# Recognition of a Pandoravirus lipocalin by an antibody Fv

Target lipocalin: MFMRVSQGSTTVPSRMQWGALCKNPGAIRGLESASADMGHNGAWPDTVDVDWRAWVGSWYEVARLPVPYEAECMGQPRATYTARVGSPVIDVVNECVDARGRSQRIQVRGTAVPVGPGRLWVDFGRGATPAERALGNYWVLYVDSTYSEAIVATPDLQSAWALSRYPCPEPQAVASLVERMDELGIDIRRLVIH

Starting Fv: VH: EVQLVQSGAEVKKPGASVKVSCKASGYTVTYFAIHWVRQAPGQGLEWIGYIHRRNGRTTYRRKFQGRVTMTADTSTSTVYMELSSLRSEDTAVYYCARRSRIILGFLYWGQGTLVTVSS VL: DVQVTQSPSSLSASVGDRVTITCRSSQSLDDTNPFHFLSWYLHKPGKAPQLLIYEASNRASGVPDRFSGSGSGTDFTLTISSLQPEDFATYYCQQIWIFDKTFGQGTKVEIK

A model of the two together, with the target as the first chain:
């Protein structure tokens, strides 16, 4: 679930059409991207306070903004977070089914370190400046009280993910997450919904 | 305590414009959208659109597209709704409203601004 | 645009009565779409609207237990189990759909 710059775009109709998710894949139609506005009031950061012990386990990606490094994922994108005993470091395994029709799962391993309330620095082996690490690249903007659904994004909101503990959440739950993403300022016109 | 405080009542002639302000105070989260809703006399509530304060992104109901402009002043935590080419049917109380992070309904409302359009 | 129709447009009731208001969203070409979020509001003249119910059945903080919401799909109901004098108001449902946050036309509740 780690952001990379993308050249692709999709469009969303003025009224989104939603099919049966997970049971009838491909119900999502491509739509024209919305333009981005550049207003910012300088407030830091609008994340939620997260109990990282409650964050551990697997999260399934229900929806995302387009990213190039997920283009090869054809299904079952998930991230697994594992706490280390006596350490603030969290082990991360991102995985999905290969887009080229192979039966193997793609796995990417990394680490995450909490850097503030609801903020992680997630590292998959790339270097970063101290300022980048202190800011974090993984911001939790929403999580429900039972830690069963969440919304995460990069600080600029150009990459964002809707997450669930369940691989096939009910369509109403998906719609609720998308509505929350819109309220948070995420450009849902660009969403890819699984 | 979250508060949304709106500018005072306005009287305008047909063809003019009106600009209503909504200032957020208290423990206001600056990411979230400010929605605008109006009620004409004897009519129900009507959603106009919203502006997202952080990035200035707007969405307008089609009926108002081309006549409404929403802007934000990030330094004062204030948003503005401007309605142009006013008609008598634009006479209404105009409210700003927002949600919380968790609740999808409009939980916080401004006190309302009466705009009267008369010849 | 989604159309949202409330019924009745007005009603008269006595203190203590059970009052039921219905809200129906329109059937469009995608009416199999399960993404209907419905809220209920109370509105008194000279005051801002007050959120009562969100996501069809959840009471907002501070809303008395006599208010309840139910329904799914296209049909939703607000129930006031025992009407109180302060419940004289106009009630609105609102259907939230991504780019279309449409209110019903309102139901005026008058106390006899």
């Amino acid at each position: 679930m780690f952001m990379r710059v993308s050249q692709g775009s999709t469009t969303v109709p003025s009224r989104m059409q939603w099919g049966a998710l997970c049971k009838n894949p491909g119900a999502i139609r491509g739509l024209e991207s919305a333009s981005a506005d550049m207003g910012h009031n300088g407030a830091w950061p609008d994340t939620v306070d997260v109990d990282w012990r409650a964050w551990v386990g697997s999260w399934y990606e229900v929806a995302r903004l387009p990213v190039p490094y997920e283009a090869e994922c054809m299904g079952q994108p998930r991230a697994t977070y594992t706490a280390r005993v006596g350490s603030p470091v969290i082990d991360v395994v991102n995985e999905c089914v290969d887009a080229r029709g192979r039966s193997q799962r793609i796995q990417v391993r990394g680490t995450a370190v909490p850097v503030g309330p609801g903020r992680l620095w997630v590292d998959f082996g790339r270097g970063a400046t101290p300022a980048e690490r202190a800011l974090g690249n993984y911001w939790v903007l929403y999580v429900d009280s039972t830690y069963s659904e969440a919304i995460v994004a990069t600080p600029d909101l150009q990459s964002a993910w809707a997450l669930s503990r369940y691989p096939c959440p009910e369509p109403q739950a998906v719609a609720s997450l998308v509505e929350r993403m819109d309220e948070l300022g995420i450009d849902i016109r660009r969403l890819v919904i699984h | 305590e979250v508060q949304l405080v709106q500018s005072g009542a306005e009287v305008k002639k047909p063809g003019a414009s009106v600009k209503v302000s909504c200032k957020a105070s208290g423990y206001t989260v600056t990411y979230f959208a400010i929605h605008w809703v109006r009620q004409a006399p004897g009519q129900g509530l009507e959603w106009i659109g919203y502006i997202h304060r952080r990035n200035g992104r707007t969405t307008y109901r089609r009926k108002f597209q081309g006549r409404v402009t929403m802007t934000a002043d990030t330094s004062t935590s204030t948003v503005y709704m401007e309605l142009s080419s006013l008609r008598s049917e634009d006479t209404a109380v105009y409210y700003c409203a927002r949600r919380s992070r968790i609740i999808l309904g409009f939980l916080y409302w401004g006190q309302g601004t009466l705009v009267t359009v008369s010849s | 645009d989604v159309q949202v129709t409330q019924s009745p447009s007005s009603l008269s009731a006595s203190v203590g009565d059970r009052v039921t208001i219905t809200c129906r969203s329109s059937q469009s070409l995608d009416d199999t779409n399960p993404f209907h979020f419905l809220s209920w509001y109370l509105h008194k003249p000279g005051k801002a609207p007050q959120l009562l119910i969100y996501e069809a059945s959840n009471r907002a903080s501070g809303v008395p237990d006599r208010f309840s919401g139910s329904g799914s799909g296209t049909d939703f109901t607000l129930t006031i189990s025992s009407l109180q004098p302060e419940d004289f108001a106009t009630y609105y449902c609102q259907q939230i759909w991504i780019f279309d946050k449409t209110f019903g036309q309102g139901t005026k509740v008058e106390i006899k």

The site centred on a helical stretch of the target, P171 to L184, which displayed the small A175 and S176, the acidic E179, D182 and E183, and the basic R180. Residues G185 to R189 and the loops between N24 and V48 bordered it.

Binder residues carry H: or L: for the heavy or light chain, target residues have no prefix, and numbering is sequential along each chain. None of these binders was made or assayed; all structures and binding effects were computed. Each trial modified the incumbent, the best design up to that point.

## 1. H:R99E + H:R101Q

H:R99 formed salt bridges with E179 and E183, while H:R101 lay against V48 and hydrogen-bonded to L141 and R180. The variant was predicted to be a far poorer binder than the incumbent, and no reliable pose emerged. A carboxylate facing two acids would probably be repelled, although the changes were not separated.

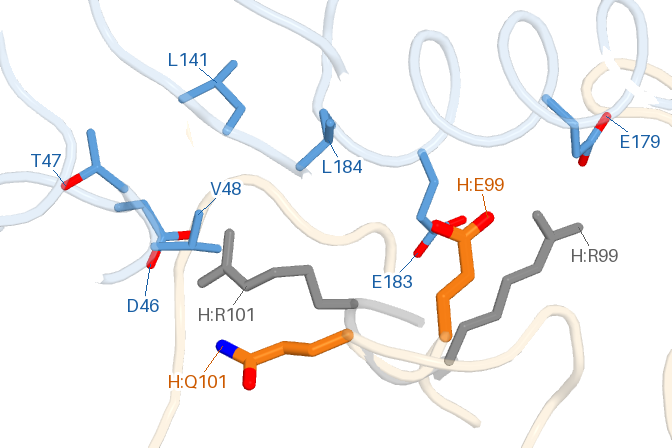
H:R99E + H:R101Q overlaid on the earlier pose, with old side chains gray, new ones orange, and target residues including L141, E179 and E183 blue. The close-ups each come from a single predicted structure, whose polar contacts are dashed; the description keeps to bonds found in a majority of the models.

## 2. L:F37L

L:F37, in CDR-L1, rested on Q172, A175 and S176. Leucine left the Fv a stronger predicted binder and was carried forward. In a shifted pose it kept those contacts and also reached E179. A smaller, branched side chain may have let the helix settle more comfortably against the light chain.

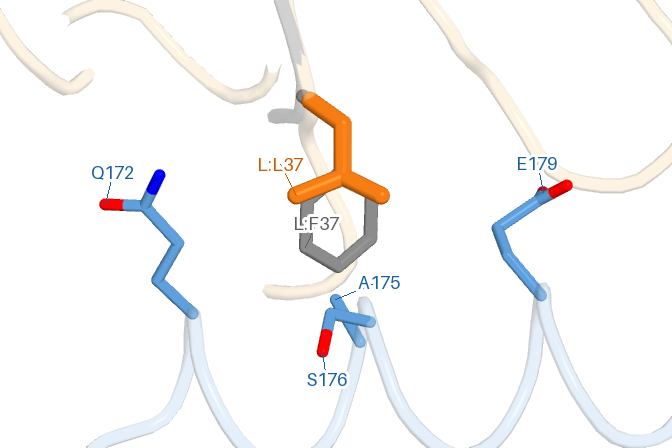
L:F37L beside Q172, A175, S176 and E179, with the old binder overlaid on the new pose.

## 3. H:L104Q + H:Y108H

In CDR-H3, H:L104 packed against S176, E179 and R180, whereas H:Y108 had no consistent partner. Introducing the pair sharply lowered the predicted affinity and left the pose uncertain. Glutamate and arginine have nonpolar stems beneath their charged tips, and glutamine probably covered these less well than leucine.

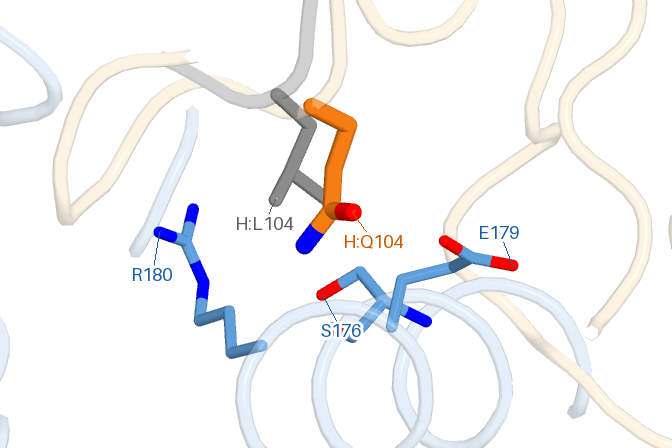
H:L104Q overlaid on the earlier pose beside S176, E179 and R180.

## 4. L:P34G + L:F35N

L:P34 grazed A175, and L:F35 lay on V174 and A175. With both replaced, the Fv was expected to bind much less strongly and could not be placed with confidence. Glycine may have loosened CDR-L1, and asparagine may have been a poor cover for this hydrophobic part of the helix.

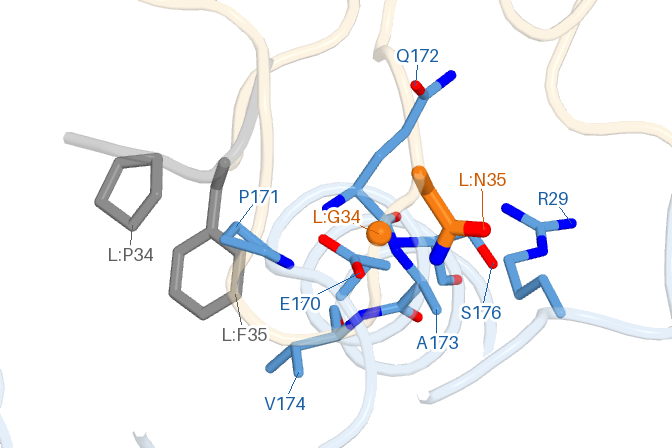
L:P34G + L:F35N overlaid on the earlier pose near P171, Q172 and V174.

## 5. H:F32H + H:R53P

H:F32, in CDR-H1, only brushed E183, and H:R53, in CDR-H2, made no lasting contact. The variant was likely a better binder by prediction, and it became the incumbent.

The pose shifted, bringing H:R101 against L184 while H:R99 lost its packing against E183. Histidine still only brushed E183 and proline found no steady partner, so their own contacts did not explain the gain. An effect on loop shape was one possibility.

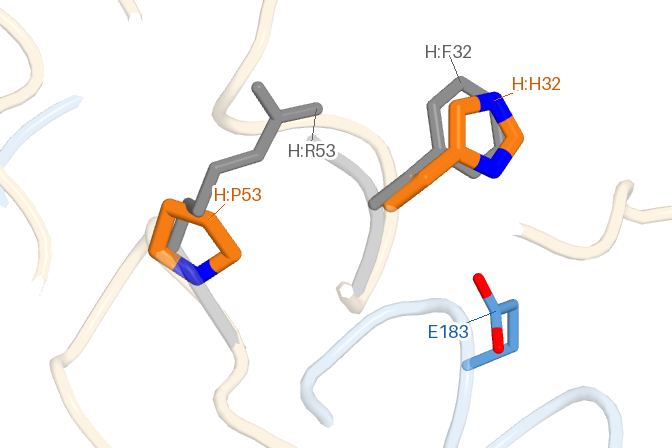
H:F32H + H:R53P near E183, with the old binder overlaid on the new pose.

## 6. H:H52K + L:F99H

H:H52 hydrogen-bonded to the backbone of E183 and G185 and rested on L184 and G185. L:F99 lightly touched G30, I188 and R189. The changes left a much weaker predicted binder.

Lysine formed a salt bridge with D182 instead, and L:H99 held no steady contact. Despite some new contacts elsewhere, H:N55 and H:R57 lost hydrogen bonds to the backbone of G185 and I186, respectively. The added charge pair apparently could not offset the disrupted backbone recognition or the light-chain change.

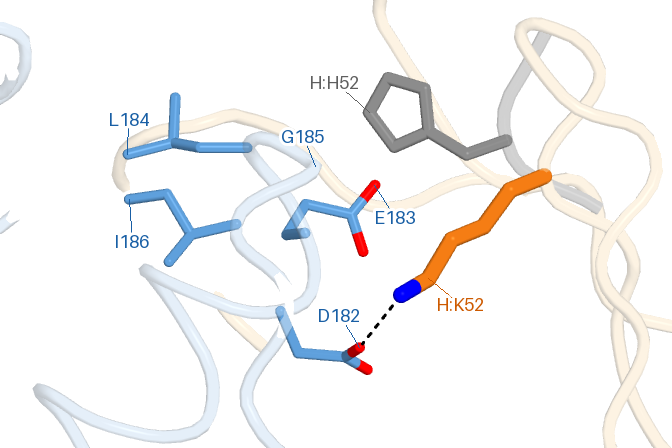
H:H52K beside target residues D182 to I186.

## 7. L:D31T + L:P34G

Neither CDR-L1 residue consistently touched the target in the incumbent. Replacing them greatly reduced the computed affinity, and no dependable pose was found. Direct contacts offered no explanation. L:P34G had also featured in trial 4, suggesting, without isolating, a role for proline in holding the loop's shape.

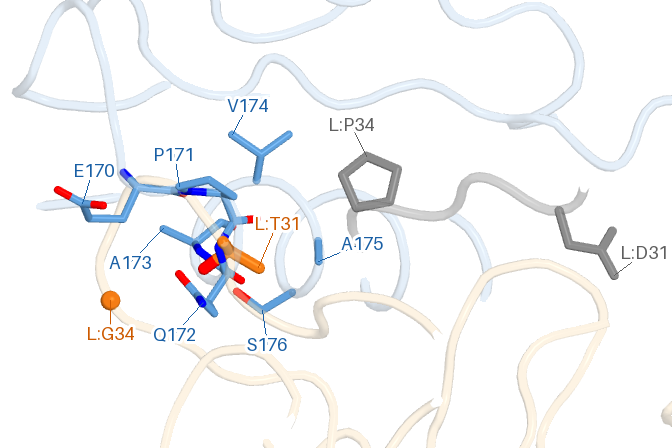
L:D31T + L:P34G overlaid on the earlier pose near E170 to S176.

## 8. H:L104Q

This time H:L104, still seated on S176, E179 and R180, was changed alone. Bearing glutamine, the Fv was predicted to bind far less strongly, again without a well-defined pose. This change could therefore have accounted for trial 3 by itself. Despite its charged surroundings, the position appeared to need a hydrophobic side chain.

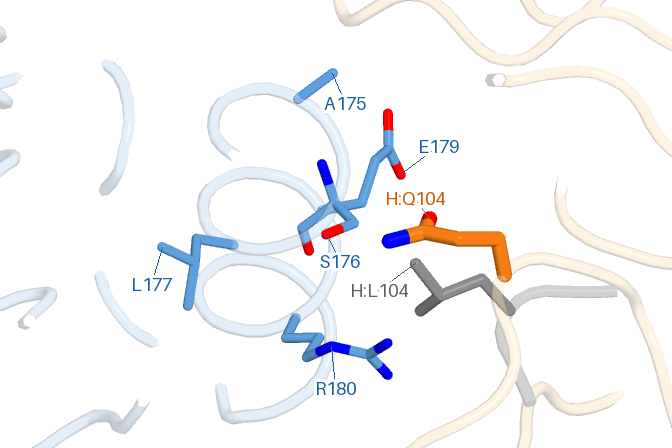
H:L104Q overlaid on the earlier pose near A175, S176, E179 and R180.

## 9. H:Y50N + L:I96K

H:Y50 hydrogen-bonded to D182, and L:I96, in CDR-L3, packed against E179. The modelled result was a far poorer binder than the incumbent. The pose moved, and the new residues only grazed those partners. Asparagine was probably too short to replace tyrosine, while lysine gave up packing without gaining a salt bridge to E179.

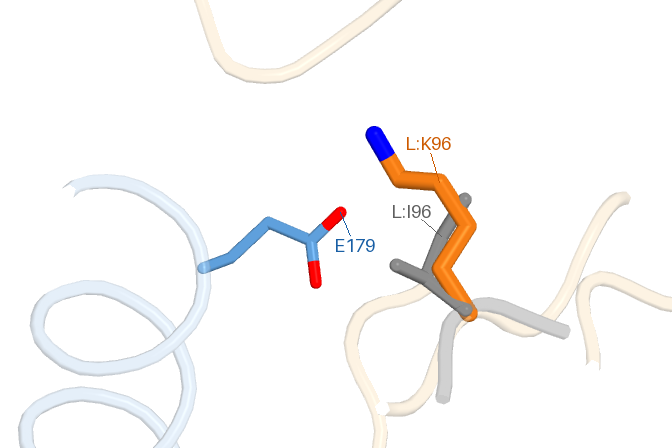
L:I96K beside E179.

## 10. H:I102N + H:I103V

In CDR-H3, H:I102 hydrogen-bonded through its backbone to R180, which H:I103 just touched. The changes made the Fv a stronger predicted binder, and both were kept.

H:N102 lost that bond and only skimmed Y142 and R180, while H:V103 remained marginal. Elsewhere, H:R54 gained a backbone hydrogen bond with N41, L:P34 met P25, and L:I98 met I28. The benefit may thus have been indirect, through better seating against the target's loops.

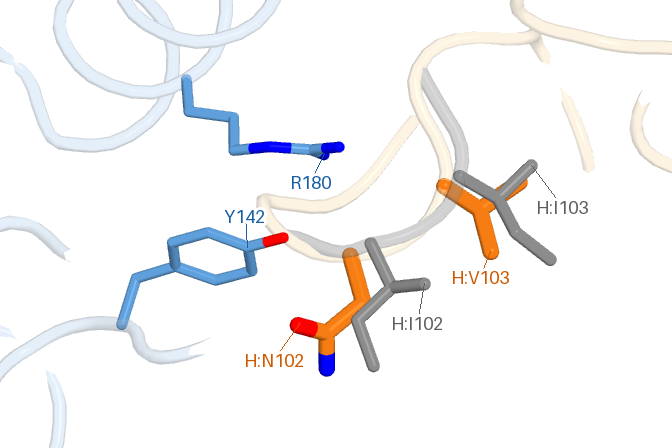
H:I102N + H:I103V beside Y142 and R180.

## 11. H:Y31N + L:N33V

H:Y31 lay against W44 and P45, and L:N33 brushed I28. Introducing the pair kept the predicted affinity about the same, so the incumbent stayed. H:N31 hydrogen-bonded to D46, and L:V33 grazed W18. New CDR-H2 contacts with P45, D187 and R189 may have balanced the light chain's lost packing against P25, I28 and G30.

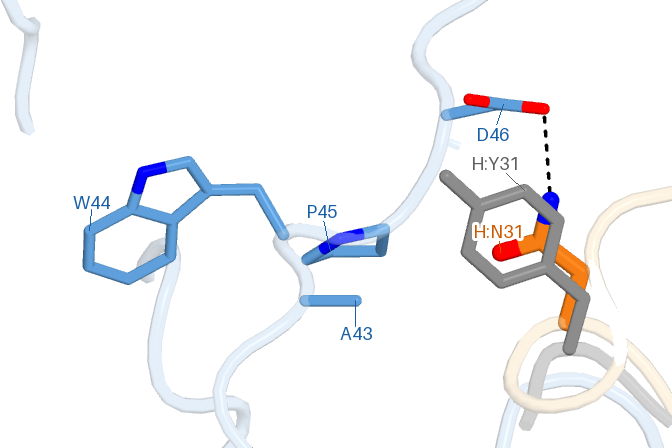
H:Y31N beside A43, W44, P45 and D46.

## 12. L:L37F + L:F99Y

L:L37 sat on A175, S176 and E179, and L:F99 now packed against R29, G30 and L31. Carrying both changes, the Fv was expected to bind much less strongly.

Phenylalanine kept the helix contacts and added Q172, but tyrosine left the loop and merely brushed R189. H:A33 lost its bond to E183, and H:R99 its salt bridge with D182. Reversing trial 2 probably contributed, and the tyrosine hydroxyl may have been hard to accommodate against the loop.

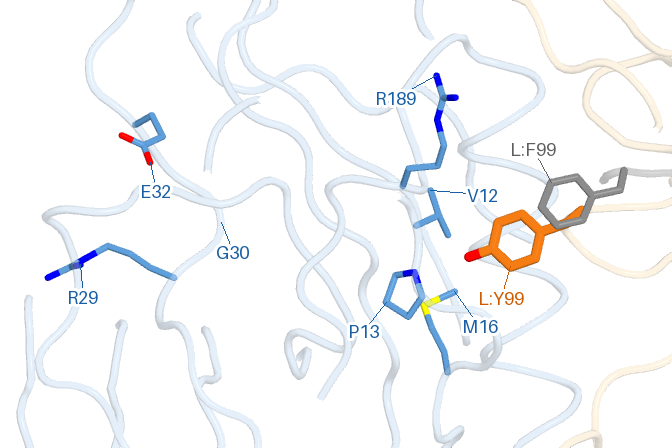
L:F99Y with R29, G30, E32 and R189.

## 13. H:R101K + L:E55M

H:R101 hydrogen-bonded to the backbone of D46 and L141, bonded to R180 through its own backbone, and lay on L184. L:E55, in CDR-L2, hydrogen-bonded to S176 and formed a salt bridge with R180. The prediction was a far poorer binder than the incumbent.

In a different pose, lysine paired with E149 and made a backbone bond to S176, while methionine rested on A175. Lysine lacks arginine's broad array of hydrogen-bond donors and methionine is uncharged, so either change could have unseated the Fv.

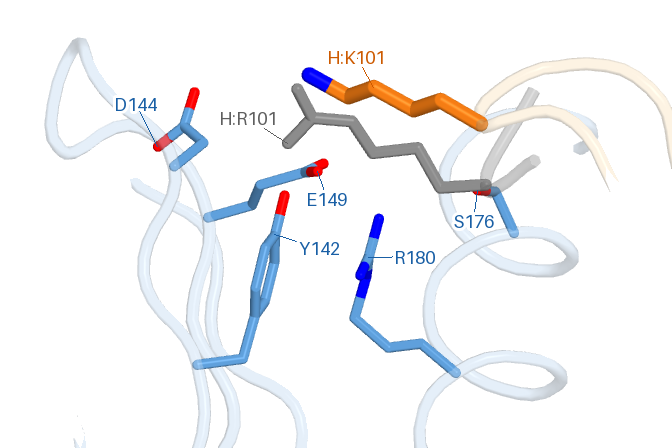
H:R101K near E149, S176 and R180, with the old binder overlaid on the new pose.

## 14. H:T58K + H:R101Q

The backbone of H:T58 hydrogen-bonded to S35, and H:R101 engaged D46, L141, R180 and L184. The changes left a weaker predicted binder.

Glutamine preserved those contacts except D46, H:K58 only grazed A36, and H:R54 lost its bond with N41. Lost hydrogen bonds to the loops were a plausible cause. The decline was milder than in trial 1, pointing to H:R99E as the main liability there, although the backgrounds differed.

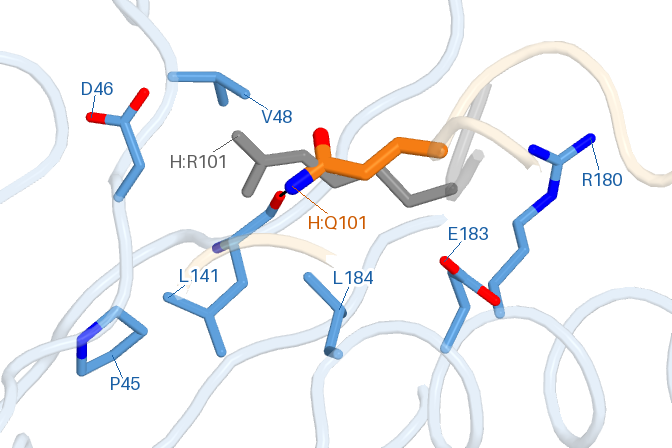
H:R101Q among D46, L141, R180 and L184.

## 15. H:Y50D + L:L37Y

H:Y50 hydrogen-bonded to D182, and L:L37 covered A175, S176 and E179. Introducing these changes steeply lowered the computed affinity, and the pose was unresolved. Aspartate probably repelled D182, while tyrosine restored aromatic bulk where leucine had been favored. Their shares of the loss could not be separated.

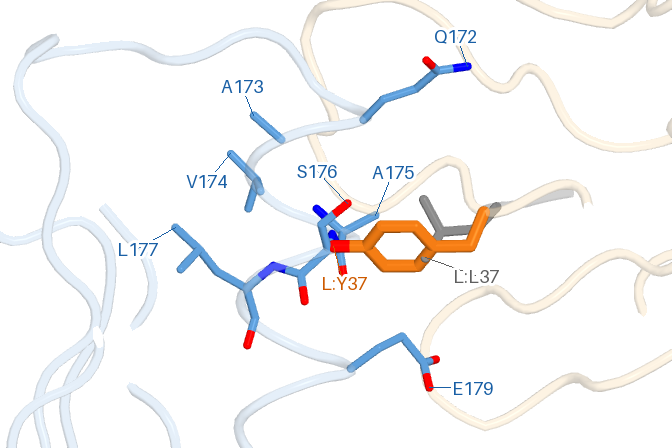
L:L37Y overlaid on the earlier pose near Q172, A175, S176 and E179.

## The resulting design

The best design came from trial 10 and was predicted to bind far better than the start. It carried H:F32H + H:R53P + H:I102N + H:I103V + L:F37L.

Final Fv: VH: EVQLVQSGAEVKKPGASVKVSCKASGYTVTYHAIHWVRQAPGQGLEWIGYIHPRNGRTTYRRKFQGRVTMTADTSTSTVYMELSSLRSEDTAVYYCARRSRNVLGFLYWGQGTLVTVSS VL: DVQVTQSPSSLSASVGDRVTITCRSSQSLDDTNPFHLLSWYLHKPGKAPQLLIYEASNRASGVPDRFSGSGSGTDFTLTISSLQPEDFATYYCQQIWIFDKTFGQGTKVEIK

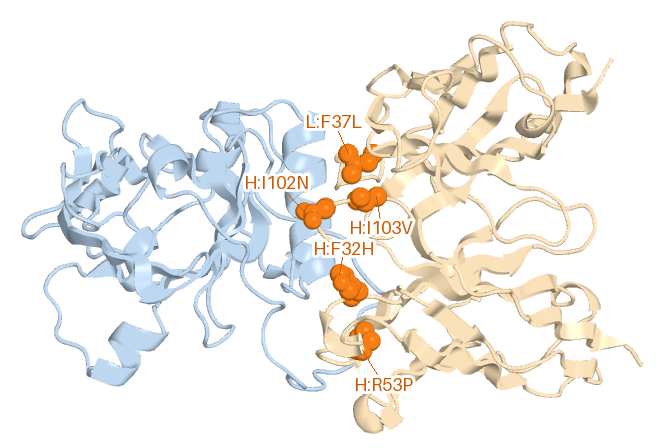
The whole final complex, with the target pale blue, the binder pale orange, and side chains that differ from the start as orange spheres.

## What the target asked of a binder

The predictions favored positive charges and hydrogen-bond donors facing the helix's acids. In the final model, H:R99 paired with E179, D182 and E183, H:R57 with D182, and L:K101 with E179, while H:Y50 reached D182 and H:H32 reached E183. The acidic L:E55 answered R180. Histidine at H:52 and arginine at H:101 recognized exposed target backbone.

They also favored nonpolar packing, even against charged residues. The clearest cases, each isolated by a single change, were leucine at H:104 and L:37. Paired changes gave less direct support for isoleucine at L:96, phenylalanine at L:35 and L:99, and proline at L:34. H:31 and L:33 tolerated a joint replacement.

The predictions argued against acids facing the acidic patch, polar groups at the packing positions, aromatic bulk at L:37 and glycine at L:34. Nor did they reward variants that traded a fitted contact for a lysine near an acid.